A binder that docks against an exposed β-strand has a chemical debt to pay: every backbone group it takes away from water needs a new hydrogen-bond partner, and the neighboring side chains, some oily and some charged, must be accommodated too. This was the problem posed by a helix-turn-helix domain-containing protein from Actinomycetota.

The target sequence was: MTQLRIAEAADLLGVSTDTVRRAIEAGRLTAAKDTRGRTVVEGRDVAALAQDQAHPAEVGTIGSSSARNQMRGVVTRVKSDLVMSQVDVQAGPFRLVSLLSTEAVEEMGLVPGSVVIASVKATHVTVGTPS

The starting design was an 83-residue minibinder: SEYEVDRQVQPFREDPNTIVYALLTAYYRPDGRLVAVNVLFAELVDGRLEPYNPEEVELRLRPNGDLVLEVDGHELVFERSPR

Modelled complex:
């Protein structure tokens, strides 16, 4: 289960930290405290919001600054059989769909809400956990 | 760490006026075993490629090695490119 601090959630959603706080106040995100008293939200809730906000609003942004950059993304769905797993990721306006072994998904611990690194370069798209 | 990369692009029409490209990258071991596949989607808008966010996507591997992508009611089949 992945918990995200307000700044991480804001970065993944492409909004200000004040916007995340307002979403918490409005009940769109459920907040809790971590062991150090910092406000956290559930990664799966952030993933759901990221997917909803990605619908057609970001026309014209592909390739401007991100063509050569890694982007943080959030896993929105994992569908597995015994051998292979599909992992869906939302990275800003991009929907990434990955197919890899179920063993690899389990080893990486990927679940809805997991934060991953996506590269949107034309030749490579990868999924991994942030270090 | 050794693998071979196969990149393919296929268009599909979401509706008569909307062309979407599926950009597929597949990674294979030298012995031909599939390691991973990644797919992105882009729509052609006024000569530019824009991110496209499909609603339903399923990606699977056939026993013969073909990759099948079902996206928003469309089926695309990717055979490994010859080297």
């Amino acid at each position: 289960m992945t918990q995200l601090r307000i700044a991480e959630a804001a970065d993944l959603l492409g909004v200000s930290t004040d916007t995340v706080r307002r979403a918490i106040e409005a009940g769109r995100l459920t907040a809790a405290k971590d062991t150090r008293g910092r406000t956290v939200v559930e990664g799966r809730d952030v993933a759901a919001l990221a997917q909803d906000q990605a619908h057609p609003a970001e026309v014209g942004t592909i390739g401007s600054s991100s063509a050569r950059n890694q982007m943080r993304g959030v896993v929105t769905r994992v569908k597995s059989d015994l051998v292979m797993s599909q992992v869906d990721v939302q990275a800003g306006p991009f929907r990434l769909v990955s197919l890899l072994s179920t063993e690899a998904v389990e080893e990486m611990g990927l679940v809805p809400g997991s934060v991953v690194i996506a590269s949107v370069k034309a030749t490579h798209v990868t999924v991994g956990t942030p270090s | 760490s050794e693998y071979e990369v196969d990149r393919q692009v296929q268009p599909f029409r979401e509706d008569p006026n909307t062309i979407v490209y599926a950009l597929l990258t597949a990674y294979y071991r030298p012995d031909g075993r599939l390691v991973a596949v990644n797919v992105l989607f882009a729509e052609l808008v006024d000569g530019r490629l824009e991110p496209y966010n499909p609603e339903e996507v399923e990606l699977r591997l056939r026993p013969n090695g073909d990759l099948v992508l079902e996206v928003d009611g469309h089926e695309l089949v990717f055979e490994r490119s010859p080297r």

All structures and binding outcomes described here were computed, not measured.

In the starting model, the binder's third strand paired with a target strand, Val37 and Val39 making backbone hydrogen bonds to target Leu99 and Val97. Binder Leu40, Pro51, Val57 and Leu59 covered the nonpolar surface nearby. At each step, a script edited the current lead, meaning the best design so far. Residues below belong to the binder unless identified as the target's.

The first step combined Leu23→Phe and Val37→Ala, and predicted binding got better. On the second strand, Leu23 had made no lasting contact, whereas the larger phenylalanine reached target Ala122. Ala37 gave up valine's packing against target Leu99 but kept the backbone hydrogen bond, which needs no side chain. Elsewhere, Asn53 gained a hydrogen bond to target Gln90, while contacts with target Ile62 and Arg77 were lost. Neither edit could be credited alone, and both were carried forward.

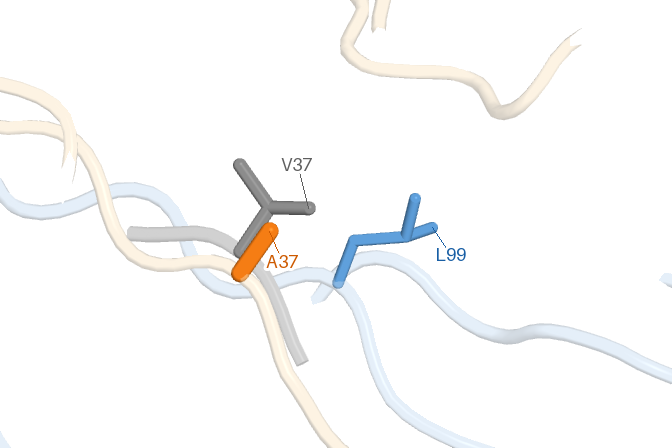
Val37→Ala beside target Leu99, with the old side chain gray, the new one orange and the target blue, as in all close-ups. These views use one predicted model apiece and draw its polar contacts as dashes; the discussion ignores those that don't recur across predictions.

In the Thr25→Asp variant, the binder's predicted hold on the target was far weaker. Thr25, on the second strand, had hydrogen-bonded to the backbone of target Thr123, but the variant could not be placed reliably. A carboxylate is costly to remove from water and is repelled by backbone carbonyl oxygens, so the new charge was a plausible cause.

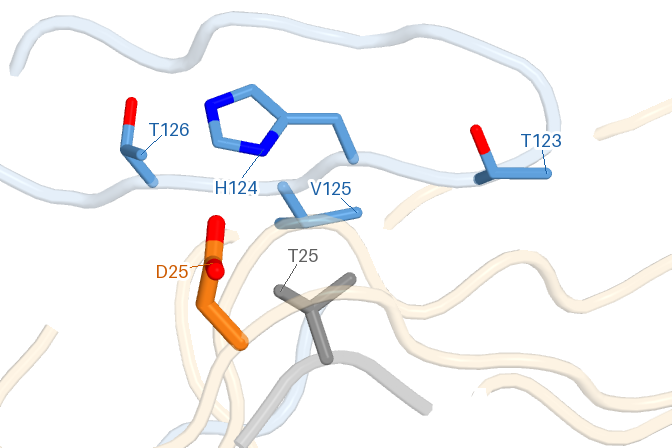
Thr25→Asp, overlaid on the earlier pose, near target Thr123, His124 and Val125.

The variant with Asn53→Tyr and Leu67→Tyr was set against the current lead, and its computed binding was far inferior. Loop residue Asn53 had hydrogen-bonded to target Gln90 and the backbone of target Pro93, while Leu67, on the sixth strand, grazed target Leu99. No convincing complex emerged. Either ring might have been too bulky for its position.

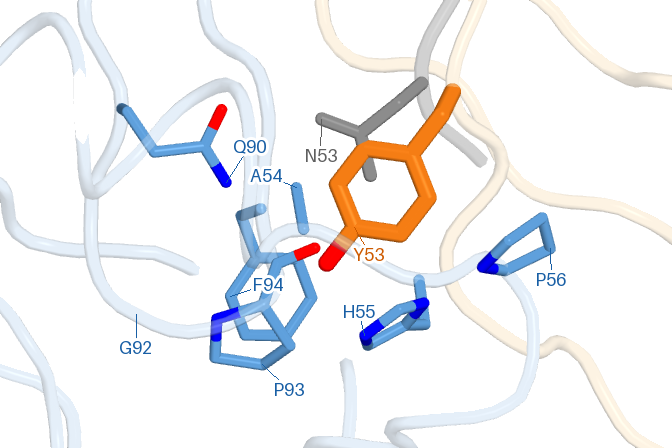
Asn53→Tyr among target Gln90, Pro93 and Phe94.

Pairing Thr25→Ala with Asn38→Leu had no appreciable effect on predicted binding. Ala25 lost the bond to target Thr123. On the third strand, Leu38 merely rested against target Ser98, where asparagine had hydrogen-bonded to that residue and to the backbone of target Val125. Either these bonds were dispensable or new packing, including that of Asn53 on target Ala54 and Arg95, offset their loss. Neither edit was kept.

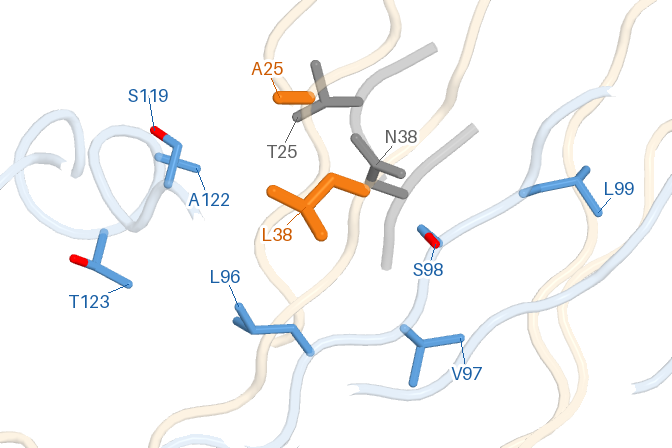
Asn38→Leu and Thr25→Ala with target Ser98, Ala122 and Thr123.

The mutant combining Phe23→Ser, Ala37→Arg and Leu67→Pro looked like a large setback in the prediction. Phe23 had touched target Ala122, and Ala37 and Leu67 had adjoined target Leu99, but no dependable arrangement remained. Losing a ring, crowding a charge against the paired strands, or putting proline into a strand could each have been responsible.

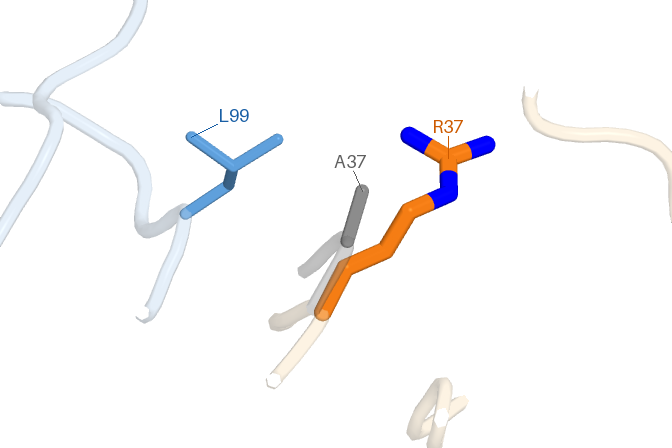
Ala37→Arg beside target Leu99.

When it came to Leu44→Arg, predicted binding got better. Leucine at this third-strand position had found no stable partner. Arginine, long and tipped with positively charged hydrogen-bond donors, formed a salt bridge with target Asp11, lay against target Asp11 and Leu12, and hydrogen-bonded to the backbone of both helical residues. The binder shifted, bringing Tyr21 and Phe23 onto target Leu12 and letting Tyr21 bond to target Asp11, while Arg7 lost a bond to target His124. The gain probably came from recruiting this helix, and the variant became the current lead.

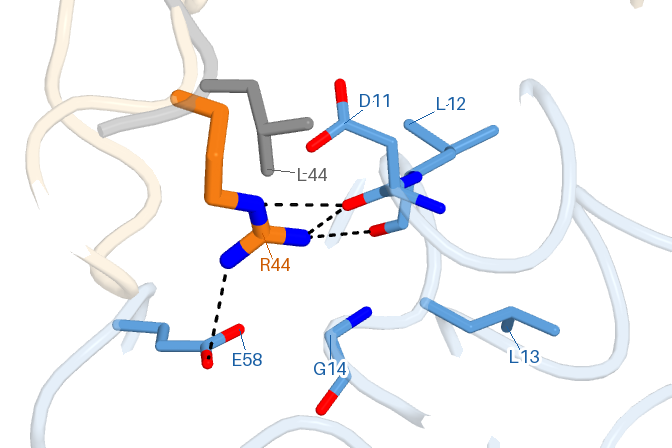
Leu44→Arg near target Asp11 and Leu12, with the old binder overlaid on the new pose.

With Arg7→Glu and Thr25→Asp, the modelled hold on the target was much weaker. In the current lead, Arg7 on the first strand only brushed target Arg44, Gln51 and His124, and Thr25 now only skimmed target Thr123 and His124. Losing such light contacts hardly explained why the variant had no well-defined position, so the added negative charge was suspect.

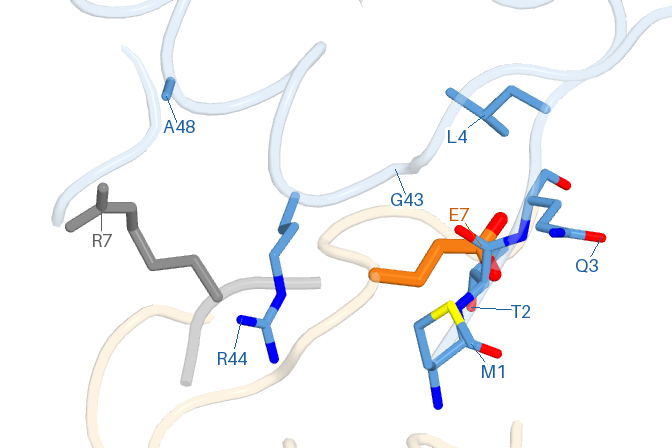
Arg7→Glu, overlaid on the earlier pose, near target Thr2, Leu4 and Arg44.

Compared with the current lead, the Glu55→Arg variant was far inferior in predicted binding. Glu55 sat in a loop without a persistent target contact, yet reversing its charge left no credible complex. The contacts did not explain this result.

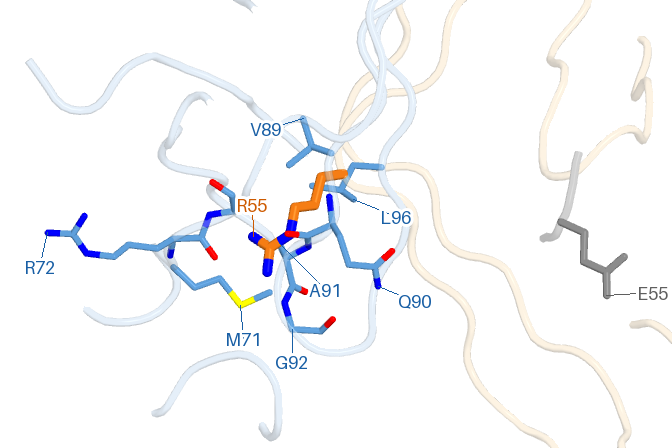
Glu55→Arg, overlaid on the earlier pose, near target Arg72 and Gln90.

Together, Gln10→Ala, Ala37→Val and Arg44→Leu were computed to be unfavorable. On the first strand, Ala10 lost glutamine's hydrogen bond to target Thr2. Val37 recovered its packing on target Leu99, but Leu44 released target Asp11 and Leu12, and as the binder shifted, Tyr21 and Phe23 left that helix too. This reversal was consistent with an anchoring role for Arg44, although the other edits may have contributed.

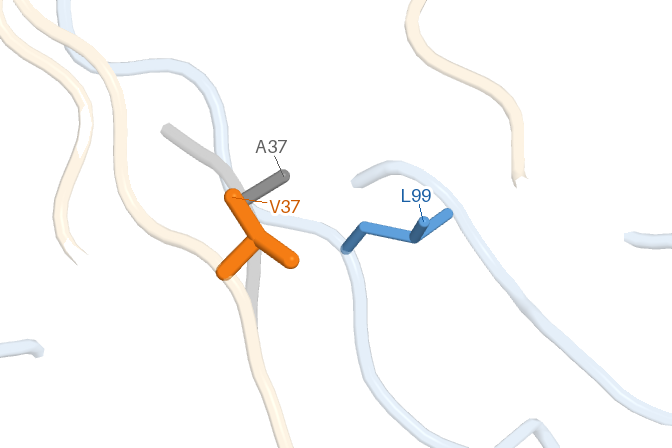
Ala37→Val beside target Leu99.

The Arg7→Glu, Thr25→Asp and Ala42→Leu mutant looked, by prediction, like a long stride backward. Ala42, on the third strand, had no regular partner, and the variant was too uncertainly placed to reveal one for leucine. Because the two acidic edits had already fared badly together, little could be learned about Leu42.

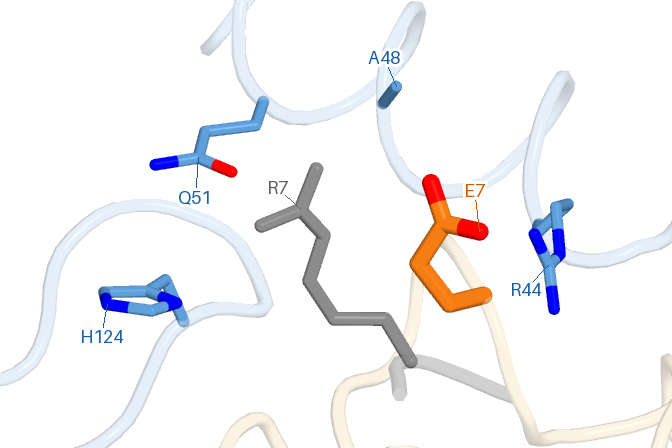
Arg7→Glu, overlaid on the earlier pose, near target Arg44, Gln51 and His124.

When Thr25→Asp was tried alone on the current lead, predicted binding again got far worse. Threonine's faint contacts with target Thr123 and His124 gave way to no definite complex. Since alanine had been tolerated here, albeit alongside Asn38→Leu, the arrival of aspartate seemed more harmful than the loss of threonine.

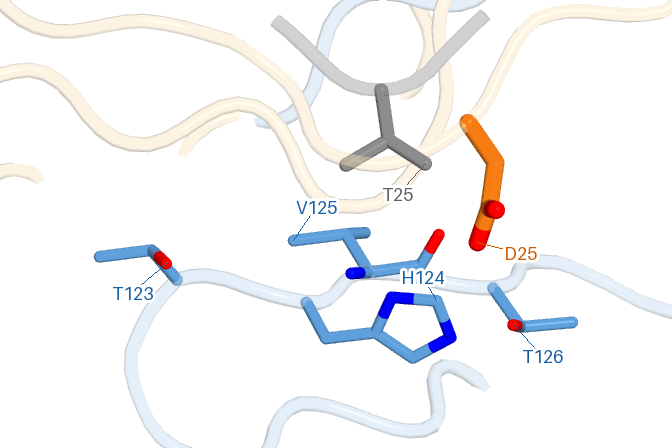
Thr25→Asp, overlaid on the earlier pose, beside target Thr123 and His124.

In the variant with Val35→Phe, Arg44→Tyr and Asn53→Glu, the expected hold was far weaker. No trustworthy docking was found. Tyrosine could not replace the salt bridge to target Asp11, glutamate may have upset the bond to target Gln90, and phenylalanine added third-strand bulk where valine had just reached target Leu99, Leu100 and Ser101. These effects could not be separated.

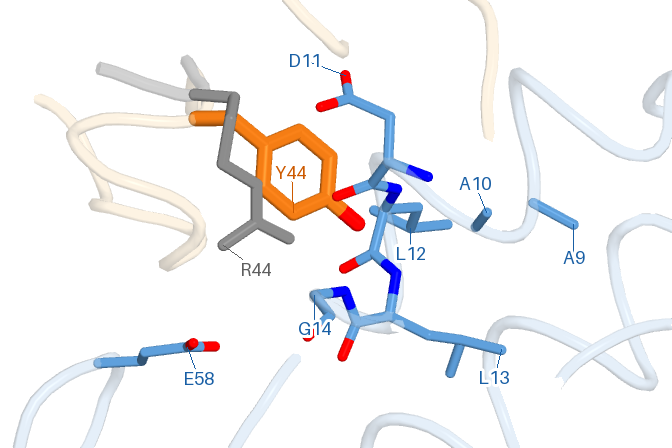
Arg44→Tyr, overlaid on the earlier pose, near target Asp11 and Leu12.

Arg7→Glu alone was then set against the current lead, and its computed binding proved far inferior. Arginine's glancing contacts were replaced by no settled interface, so this edit was damaging even without Asp25. The contacts offered no clear reason, since nearby target Arg44 might have been expected to welcome an acid.

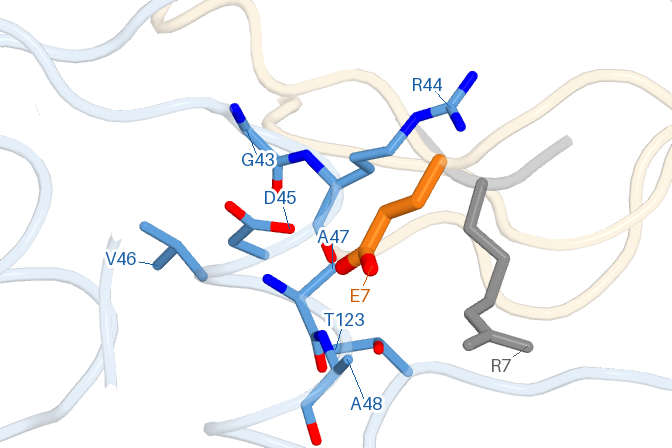
Arg7→Glu, overlaid on the earlier pose, near target Arg44 and Asp45.

The combination of Asn38→Asp, Val39→Thr and Leu59→Val was predicted to be strongly unfavorable. Asn38 had bonded to target Ser98 and Val125, Val39 had paired with target Val97, and Leu59, on the fifth strand, had covered target Val97 and Leu99. The variant found no secure seat, perhaps because the center of the interface became more polar while its nonpolar cover shrank.

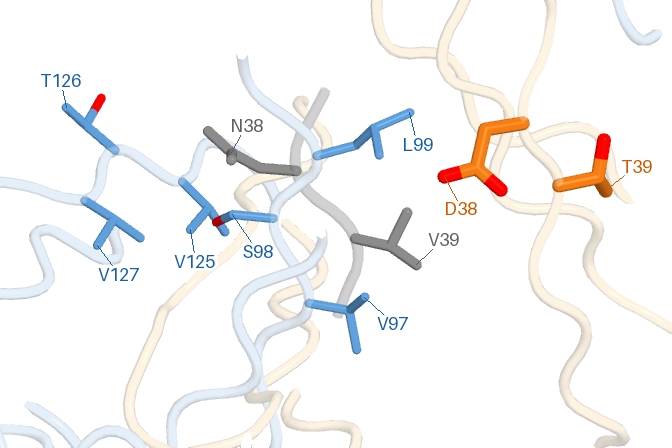
Asn38→Asp and Val39→Thr, overlaid on the earlier pose, with target Val97, Ser98 and Val125.

The Gln8→Arg, Leu40→Pro and Phe41→Tyr mutant looked like a major loss in modelled binding. Leu40 had packed against target Leu96 and Val125, whereas Gln8 only grazed target Thr2, and Phe41 target Arg95 and Val97. No reliable complex resulted. Proline was the likeliest cause, though untested alone, because it lacks an amide hydrogen and could distort the pairing strand.

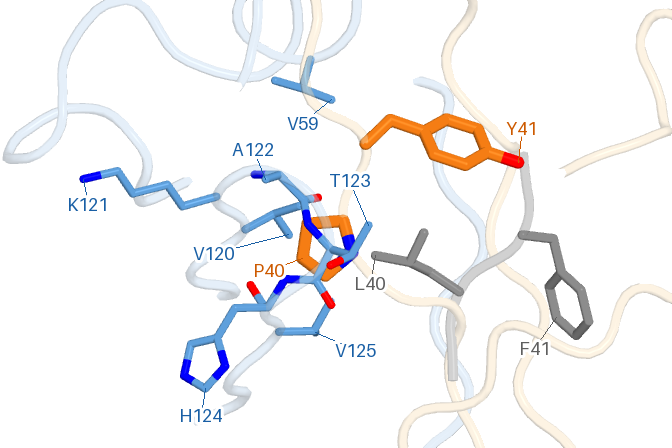
Leu40→Pro and Phe41→Tyr, overlaid on the earlier pose, near target Val120, Ala122 and Val125.

As for Glu43→Gln with Glu50→Arg, predicted binding stayed about where it was. Position 43, on the third strand, remained without a partner, and Arg50, on the fourth, gained only fleeting contact with target Ala57 and Val59. Hydrogen bonds from binder Arg44 to target Leu12 and from Ser81 to target Arg44 disappeared. Both edited positions seemed peripheral, and the current lead stood.

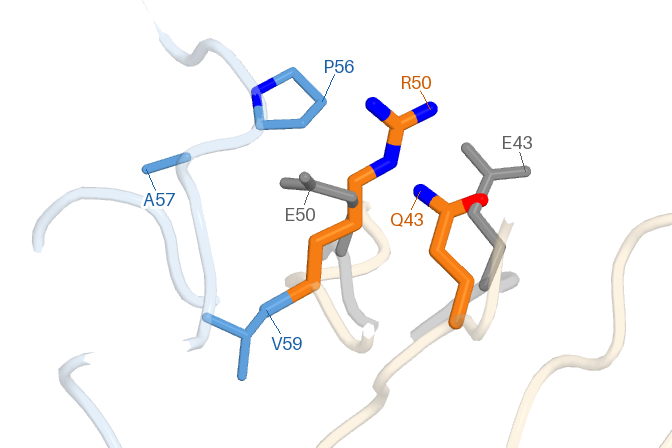
Glu50→Arg and Glu43→Gln with target Pro56, Ala57 and Val59.

In the variant with Phe23→Pro and Ala37→Leu, the predicted hold was far weaker. Phe23 had rested on target Leu12, and the backbone of Ala37 had paired with target Leu99, but the variant's placement was left uncertain. Proline removed the aromatic contact and may have distorted the second strand, while leucine may have crowded the strand pairing. Neither edit could be blamed alone.

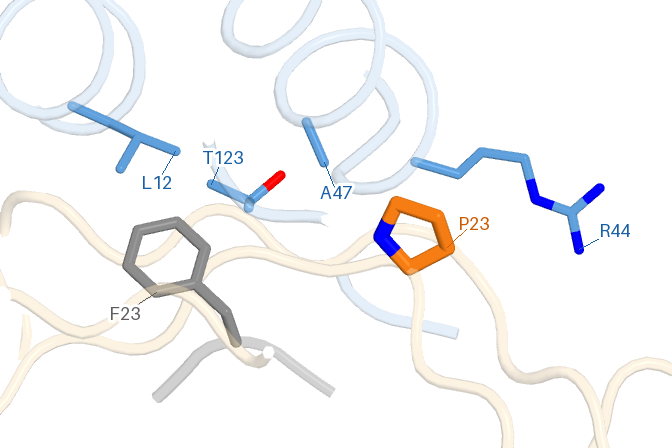
Phe23→Pro, overlaid on the earlier pose, near target Leu12, Arg44 and Thr123.

The variant with Ala42→Leu, Glu50→Arg and Glu58→Asp was set against the current lead, and its computed binding was superior. Leu42 just reached target Phe94, position 50 still lacked a consistent partner, and Asp58, on the fifth strand, preserved glutamate's salt bridge to target Lys79. The unedited Arg48 gained a salt bridge to target Glu58. Replacing an acid near Arg48 may have encouraged that pairing, but Arg50 had brought no gain alongside Gln43, and no single edit could be credited. All three were kept.

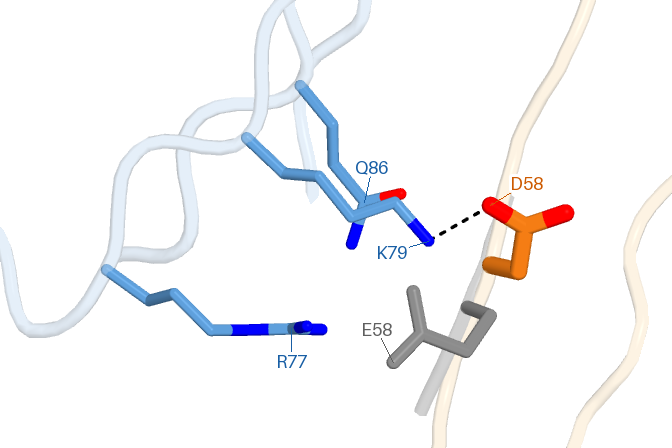
Glu58→Asp near target Arg77, Lys79 and Gln86.

The best design thus carried Leu23→Phe, Val37→Ala, Ala42→Leu, Leu44→Arg, Glu50→Arg and Glu58→Asp. It was predicted to bind far better than the starting design, through a confidently modelled interface.

Its sequence was: SEYEVDRQVQPFREDPNTIVYAFLTAYYRPDGRLVAANVLFLERVDGRLRPYNPEEVDLRLRPNGDLVLEVDGHELVFERSPR

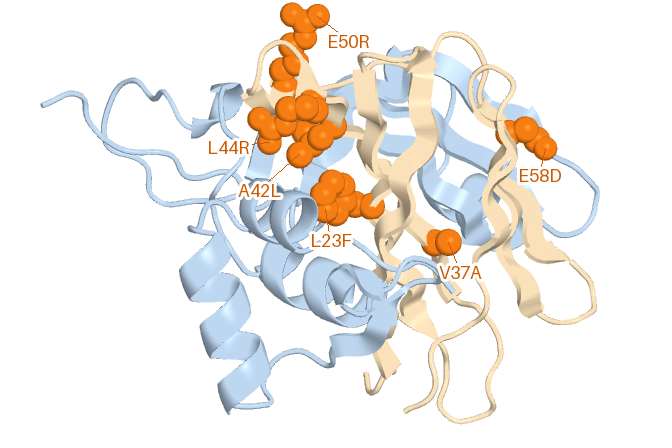
The final complex, with the target pale blue, the binder pale orange and side chains that differ from the start as orange spheres.

The predictions favored a binder built around an intact third strand, with the backbone at positions 37 and 39 paired to target Leu99 and Val97. Nonpolar side chains flanked this pairing: Leu40 and Pro51 on the patch around target Phe94, and Val57 and Leu59 over target Val97. The clearest single gain was arginine at position 44, facing target Asp11 and accompanied by aromatic rings at 21 and 23 on target Leu12. Complementary polar groups completed the interface, with Arg48 meeting target Glu58, an acid at 58 meeting target Lys79, and amides at 10 and 53 meeting target Thr2 and Gln90.

The predictions disfavored aspartate at 25, glutamate at 7 and arginine at 55, each of which was damaging alone. Proline within a strand and large side chains at 37 also appeared best avoided, although they were tried only alongside other edits.